Engineering a Nanobody Against Glr4007

The target is the bacterial protein Glr4007: MKIIRGEHNPYPYSPAVIHGGLVYTAGQIPLVPDSGEVVTGDIEAQAHQTLTNLHNVLKLAGSDLGQVIKVTVFLIDMADFAGLNRVYQTFFTDHLPARSCVAVAALPQGVKVEIEAVAALNESN

The starting nanobody, numbered sequentially rather than by an antibody scheme, is: QLQLVESGGGLVQAGGSMRLSCAASRNIKNFGFGWHRQAPGKQRELVAKIGDGITDYADSVKGRFTISRDNTKNTVYLQMNSLKVEDTAVYYCAAALYYNIFQYWGQGTQVTVSS

This is the structural model for those sequences.
Amino acid sequence: MKIIRGEHNPYPYSPAVIHGGLVYTAGQIPLVPDSGEVVTGDIEAQAHQTLTNLHNVLKLAGSDLGQVIKVTVFLIDMADFAGLNRVYQTFFTDHLPARSCVAVAALPQGVKVEIEAVAALNESN
Amino acid sequence: QLQLVESGGGLVQAGGSMRLSCAASRNIKNFGFGWHRQAPGKQRELVAKIGDGITDYADSVKGRFTISRDNTKNTVYLQMNSLKVEDTAVYYCAAALYYNIFQYWGQGTQVTVSS
């Protein structure tokens, strides 16, 4: 299933791409569904919304958090690493993907965190 | 919850013009939009989209239709020119949050092009 064609989204990039049994997600940021506003607050509030958004994109692509094999985390400030981890561990409990976490100069919308993933498709594929 | 309401549909003669509006219930800054249509007995098709400053169109409407948005009025438009009988359909506005597929849909507005 190729979930990301021009008919399914208005953007010049895809929420996710499926190739060779793998799902490659776009980086997710802490936008609240329905309102489109950035979650205000600390890294824990923003990480929670970002990981929720990531989970939703994985499900739309025929995957799930348990299928994730690689996570990349982009932070504005590495001082937020512990707060990120406190939330992260509530989403990745039994299966632990490989992970990179790095600080960057800027993120879209001035957010504190962006997260992308590579995942396998659910088993029935 | 983001709600979308289309307006501006109706009856128009072939060769004529019509503008559809899609009013959103909330700020649209971080949403992309599309106009879809469904003719009787046909599958729904995307005709125009706008996201991150980029527009694109189905081949069947290129050069005749223009999608635009006014973020200050939380409104998206479809300008339809040189209308053909084959453009007769129910037109739906759809929205997608940044980084997502279309999630929110209006109820549709009927456009009928008479010969």

All structures and binding outcomes here are computed predictions, with no affinity measurements behind them.

The first mutant carries p.Ala96Thr in the binder's CDR3 and ranks lower than the starting design, which serves as the baseline until a mutant outranks it. Ala96 rests against target Pro10, and its backbone hydrogen-bonds to target Tyr11. With threonine, the binder cannot be placed reliably. A branched side chain may crowd a space suited to a methyl group.

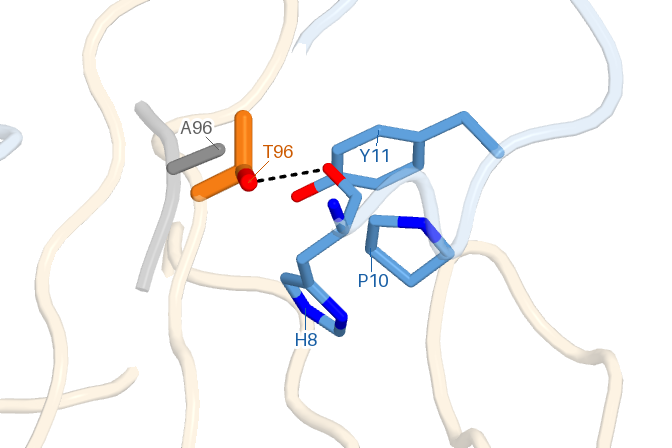
The p.Ala96Thr site is shown with the old side chain in gray, the new one in orange, and target His8, Pro10 and Tyr11 in blue. Each close-up shows one of several predicted models, with close polar atoms joined by dashes; the text follows the consensus of the predictions, so the two can differ.

Combining p.Gly32Asp in CDR1 with p.Tyr99Phe in CDR3 makes predicted binding far weaker. In the baseline, the Gly32 backbone bonds to target Tyr11, while Tyr99 lies against target Tyr13 and the stretch from Ala26 to Ile29. The mutant yields no trustworthy complex. Adding bulk and charge at a close backbone contact could be costly, but that effect cannot be separated from removal of the tyrosine hydroxyl.

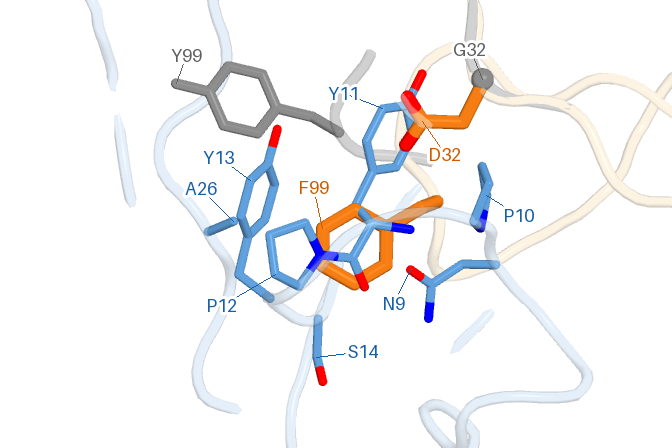
The mutant with p.Gly32Asp and p.Tyr99Phe is laid onto the baseline pose, beside target Asn9 through Ser14 and Ala26.

The substitution p.Ala96Tyr is predicted to be harmful. Alanine's fit against target Pro10 and Tyr11 again gives way to an uncertain binding arrangement. Since both threonine and tyrosine fall behind, this position probably has room only for a small side chain.

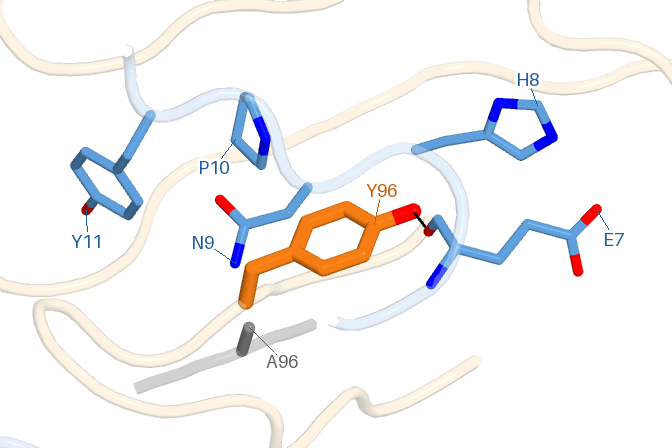
Target residues Glu7 through Tyr11 are drawn around p.Ala96Tyr.

With p.Tyr98Ala and p.Tyr99Gly in CDR3, the design ranks about level with the baseline, and the pair is not kept. The two rings had covered target Tyr11, Tyr13, Ala26 through Ile29, and Leu31. That packing disappears, as do some contacts elsewhere, but Ala98 retains the backbone bond to target Tyr11 and Gly99 forms one to target Tyr13. The backbone may matter more here than the aromatic rings do.

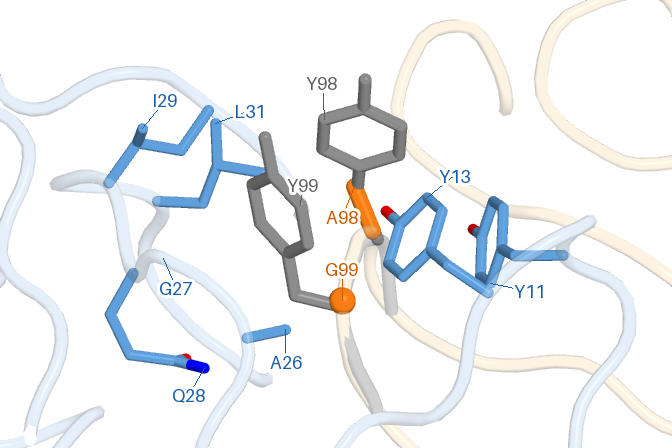
The substitutions p.Tyr98Ala and p.Tyr99Gly appear with target Tyr11, Tyr13, Ala26 through Ile29, and Leu31.

At the neighboring CDR3 position, p.Leu97Tyr comes out behind in the prediction. Leu97 sits against target Leu31 and Gly36, whereas the tyrosine mutant has no dependable placement. A longer, rigid ring with a polar tip may fit this patch less well than leucine.

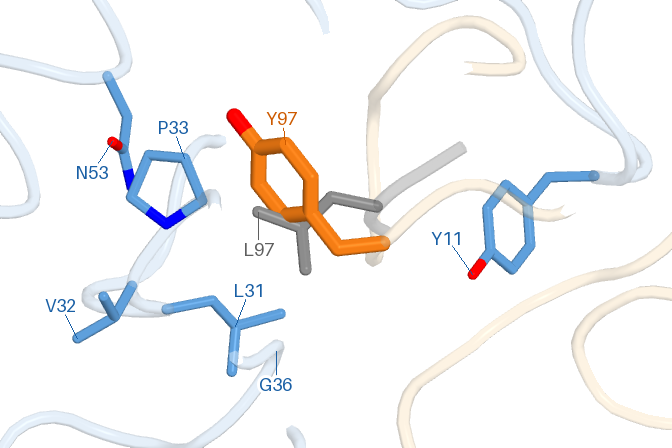
The p.Leu97Tyr site is drawn with target Tyr11, Leu31, Val32, Pro33 and Gly36.

The CDR3 pair p.Asn100Ser and p.Phe102Tyr leaves predicted binding essentially unchanged, so the baseline stands. Position 100 only grazes the target with either side chain. Phe102 lies along target His8, Asn9 and Pro10 and pairs its backbone with that of His8, but Tyr102 meets target Pro33 instead. The binder's framework residues Gly34 and His36 take over contact with target His8. The tie therefore seems to reflect a different pose of similar merit.

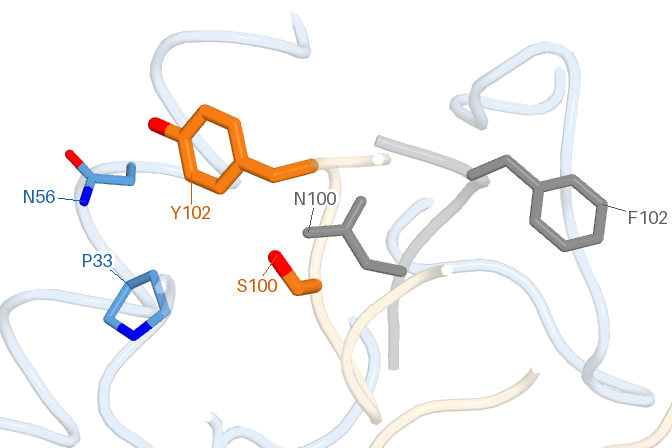
For p.Asn100Ser and p.Phe102Tyr, the old binder is laid onto the new pose near target Pro33 and Asn56.

The mutant combining p.Tyr98Arg with p.Tyr99Gly ranks higher and becomes the baseline. Arg98 keeps the backbone bond and packing against target Tyr11 and reaches target Pro108, while Gly99 trades tyrosine's broad contact for a light touch. This mutant differs from the earlier Ala98 and Gly99 version only at position 98, so arginine outperforms alanine when glycine follows it. Its long chain plausibly supplies packing while leaving the charged tip accessible to water. Whether glycine helps by itself is untested.

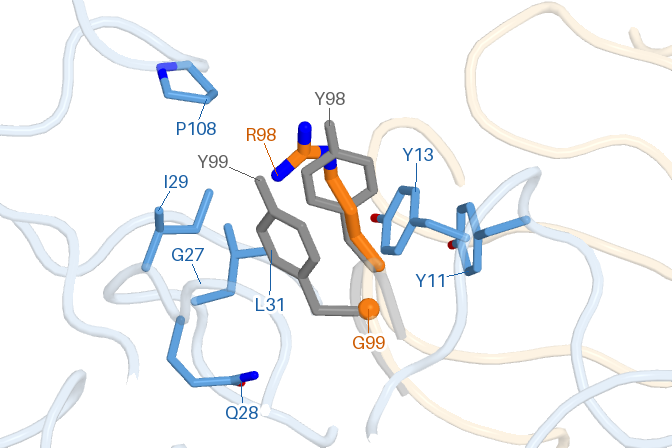
The substitutions p.Tyr98Arg and p.Tyr99Gly are shown among target Tyr11, Tyr13, Gly27 through Ile29, Leu31 and Pro108.

On this background, p.Asn100Ser alone strengthens predicted binding and is carried forward. Like asparagine, serine merely skims target Asn9, Pro15 and Leu60. The backbone bonds from binder Ala96 and Arg98 to target Tyr11 give way to one from binder Phe31, and binder Asp52 loses its bond to target Tyr13. These contacts do not clearly explain the gain, although a smaller residue may let the loop settle more easily.

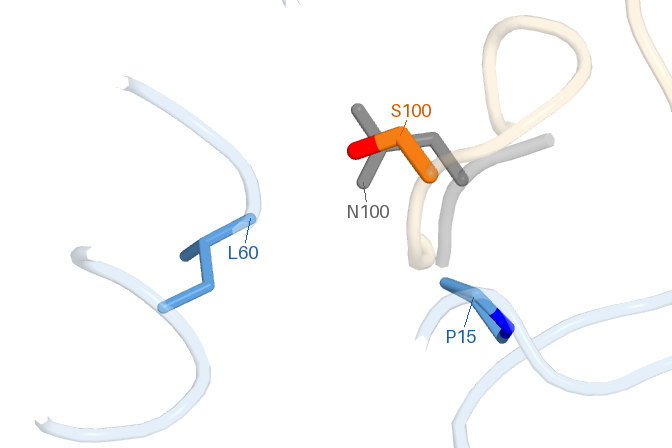
Target Pro15 and Leu60 are drawn beside p.Asn100Ser.

In CDR2, p.Gly51Ala is predicted to be harmless but offers no advantage and is not adopted. Gly51 shares a backbone hydrogen bond with target Pro10. Alanine gives it up and leans on target Pro10 and Tyr11, while binder Lys49 loses its bond to target Asn9. The added packing may roughly offset the losses.

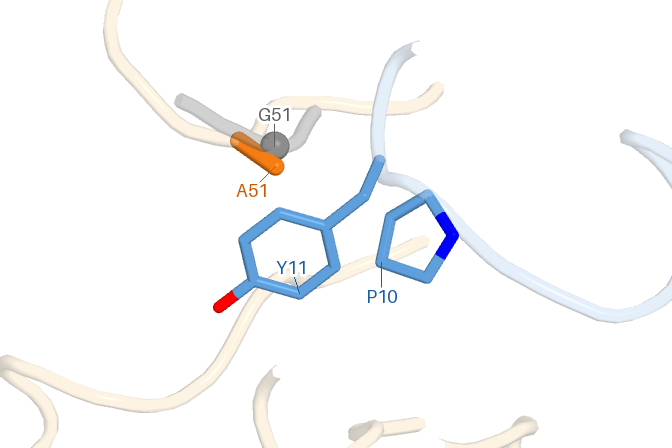
The p.Gly51Ala site appears with target Pro10 and Tyr11.

Together, p.Asn30Met in CDR1 and p.Tyr104Arg in CDR3 rank lower. Methionine still touches target Leu31 and Gly36 but cannot reproduce asparagine's hydrogen bonds to target Gln109 and the Gly36 backbone. Arginine loses tyrosine's bonds to target Asp34 and the Pro33 backbone, and hardly engages Asp34 despite their opposite charges. The missing polar contacts are a likely cause, though neither substitution can be singled out.

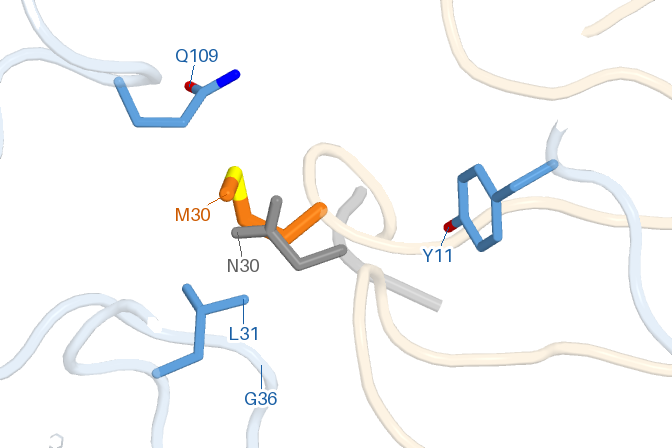
The substitution p.Asn30Met is shown with target Tyr11, Leu31, Gly36 and Gln109.

With p.Arg98Pro, predicted binding is weaker. Proline lies against target Tyr11 and Leu31, just as arginine does in the current baseline, so the local contacts leave the decline unexplained. Hydrogen bonds shift elsewhere, and proline's constrained backbone or the loss of arginine's charge may be responsible.

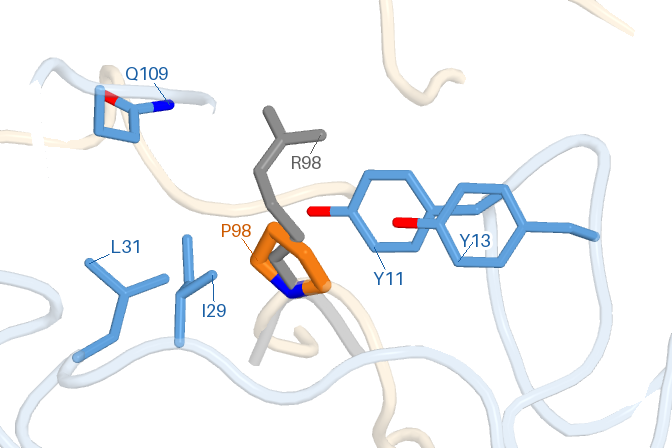
Target Tyr11, Tyr13, Ile29, Leu31 and Gln109 are drawn around p.Arg98Pro.

A mutant bearing p.Gly51Trp in CDR2 and p.Ile101Phe in CDR3 comes out behind in the prediction. Trp51 contacts target Tyr11 and Pro12 but forfeits glycine's backbone bond to target Pro10. Binder Gly32 and Lys49 also lose bonds to this target loop, although CDR3 gains some. Phe101 keeps isoleucine's contacts with target His8, Pro15 and Leu60 and adds Ala16. This mutant alone cannot show which substitution is at fault.

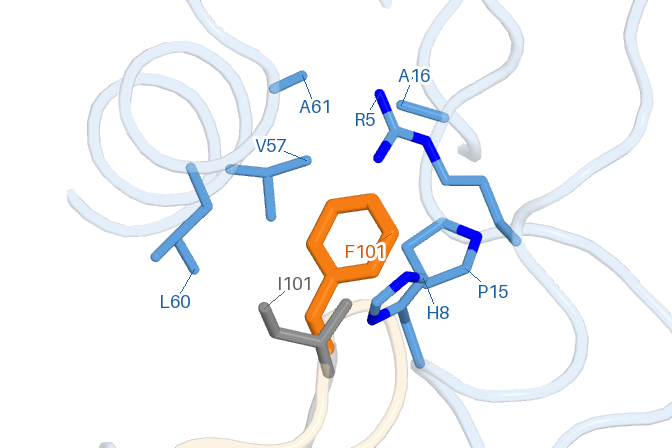
The substitution p.Ile101Phe is drawn with target His8, Pro15, Ala16, Val57 and Leu60.

The CDR2 substitution p.Lys49Tyr ranks far lower. Lysine hydrogen-bonds to the backbone of target Gly6 and Asn9 and rests on target Pro10, and tyrosine preserves only the Pro10 contact. A flexible chain ending in an ammonium group can serve neighboring carbonyl oxygens, an arrangement that a rigid phenol apparently cannot match.

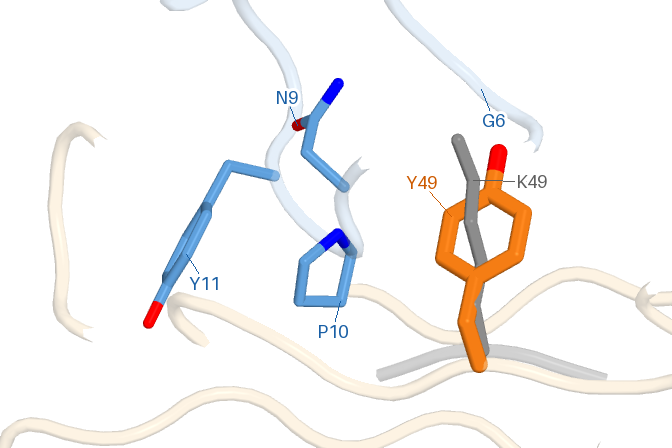
The p.Lys49Tyr site is shown with target Gly6, Asn9, Pro10 and Tyr11.

In CDR3, p.Phe102His is predicted to be harmful. Phenylalanine runs along target Glu7 through Pro10 and makes a backbone bond with His8, whereas histidine finds no lasting contact. The binder shifts, again bringing its Gly34 and His36 to target His8. Tyrosine at this position accompanied a similar shift, though without a net penalty in that double mutant, which suggests that a nonpolar ring helps hold the original pose.

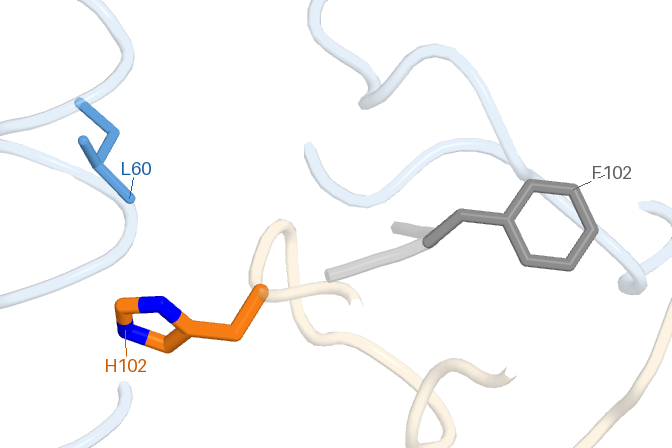
For p.Phe102His, the old binder is laid onto the new pose, with target Leu60 drawn.

Made alone, p.Ile101Phe comes out ahead in the prediction and joins the baseline. The ring extends isoleucine's contacts with target His8, Pro15 and Leu60 to Ala16, probably filling this largely nonpolar patch more completely. Backbone bonds also form from binder Ala96 and Arg98 to target Tyr11, and from binder Gly99 to target Tyr13. The comparison points to Trp51 as the liability in the earlier pairing.

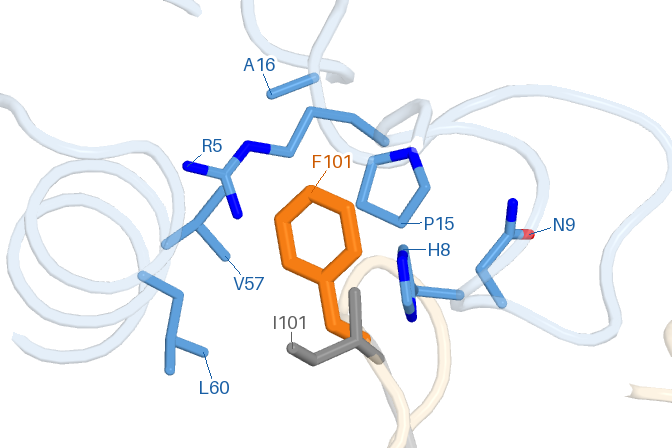
Target His8, Asn9, Pro15, Ala16, Val57 and Leu60 are shown around p.Ile101Phe.

Introducing p.Phe101Gly with p.Phe102Ala weakens predicted binding. Gly101 only brushes target Pro15, and Ala102 has no consistent partner, so the rings' packing around target His8 is gone. Binder Gly51 loses its bond to target Pro10, and new backbone bonds elsewhere apparently fail to compensate. The result fits a role for both rings without apportioning it.

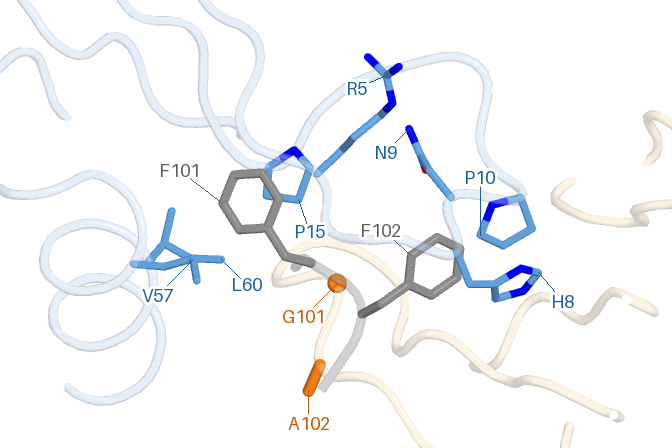
The substitutions p.Phe101Gly and p.Phe102Ala appear with target His8, Asn9, Pro10, Pro15 and Leu60.

The best design carries p.Tyr98Arg, p.Tyr99Gly, p.Asn100Ser and p.Ile101Phe, all in CDR3. It ranks far higher than the start, and its interface is predicted with moderate confidence.

Its sequence is: QLQLVESGGGLVQAGGSMRLSCAASRNIKNFGFGWHRQAPGKQRELVAKIGDGITDYADSVKGRFTISRDNTKNTVYLQMNSLKVEDTAVYYCAAALRGSFFQYWGQGTQVTVSS

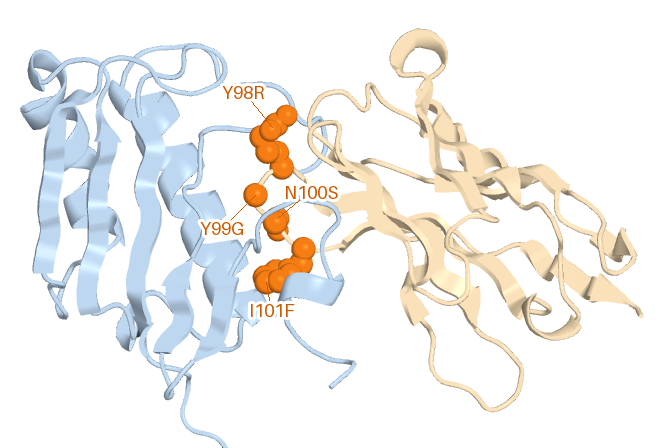
The final complex is shown with the target in pale blue, the binder in pale orange, and the side chains that differ from the start as orange spheres.

The predictions favor a binder that grips the target segment from Gly6 to Tyr13 through hydrogen bonds, many involving backbone atoms. On the binder, this means lysine at 49, alanine at 96 and a small residue at 51, probably with glycine retained at 32. In CDR3, they favor leucine at 97 against target Leu31, followed by arginine, glycine and serine at 98 to 100. Phenylalanine suits both 101, against target Pro15, Ala16 and Leu60, and 102, along target His8 to Pro10. Binder Asn30 and Tyr104, tested only together, supply polar contacts to the target loop from Pro33 to Gly36.

The predictions disfavor added bulk at binder position 96, tryptophan at 51, tyrosine at 97, proline at 98, histidine at 102 and removal of both rings at 101 and 102. Among single substitutions, they weigh most heavily against exchanging the binder's Lys49 for tyrosine.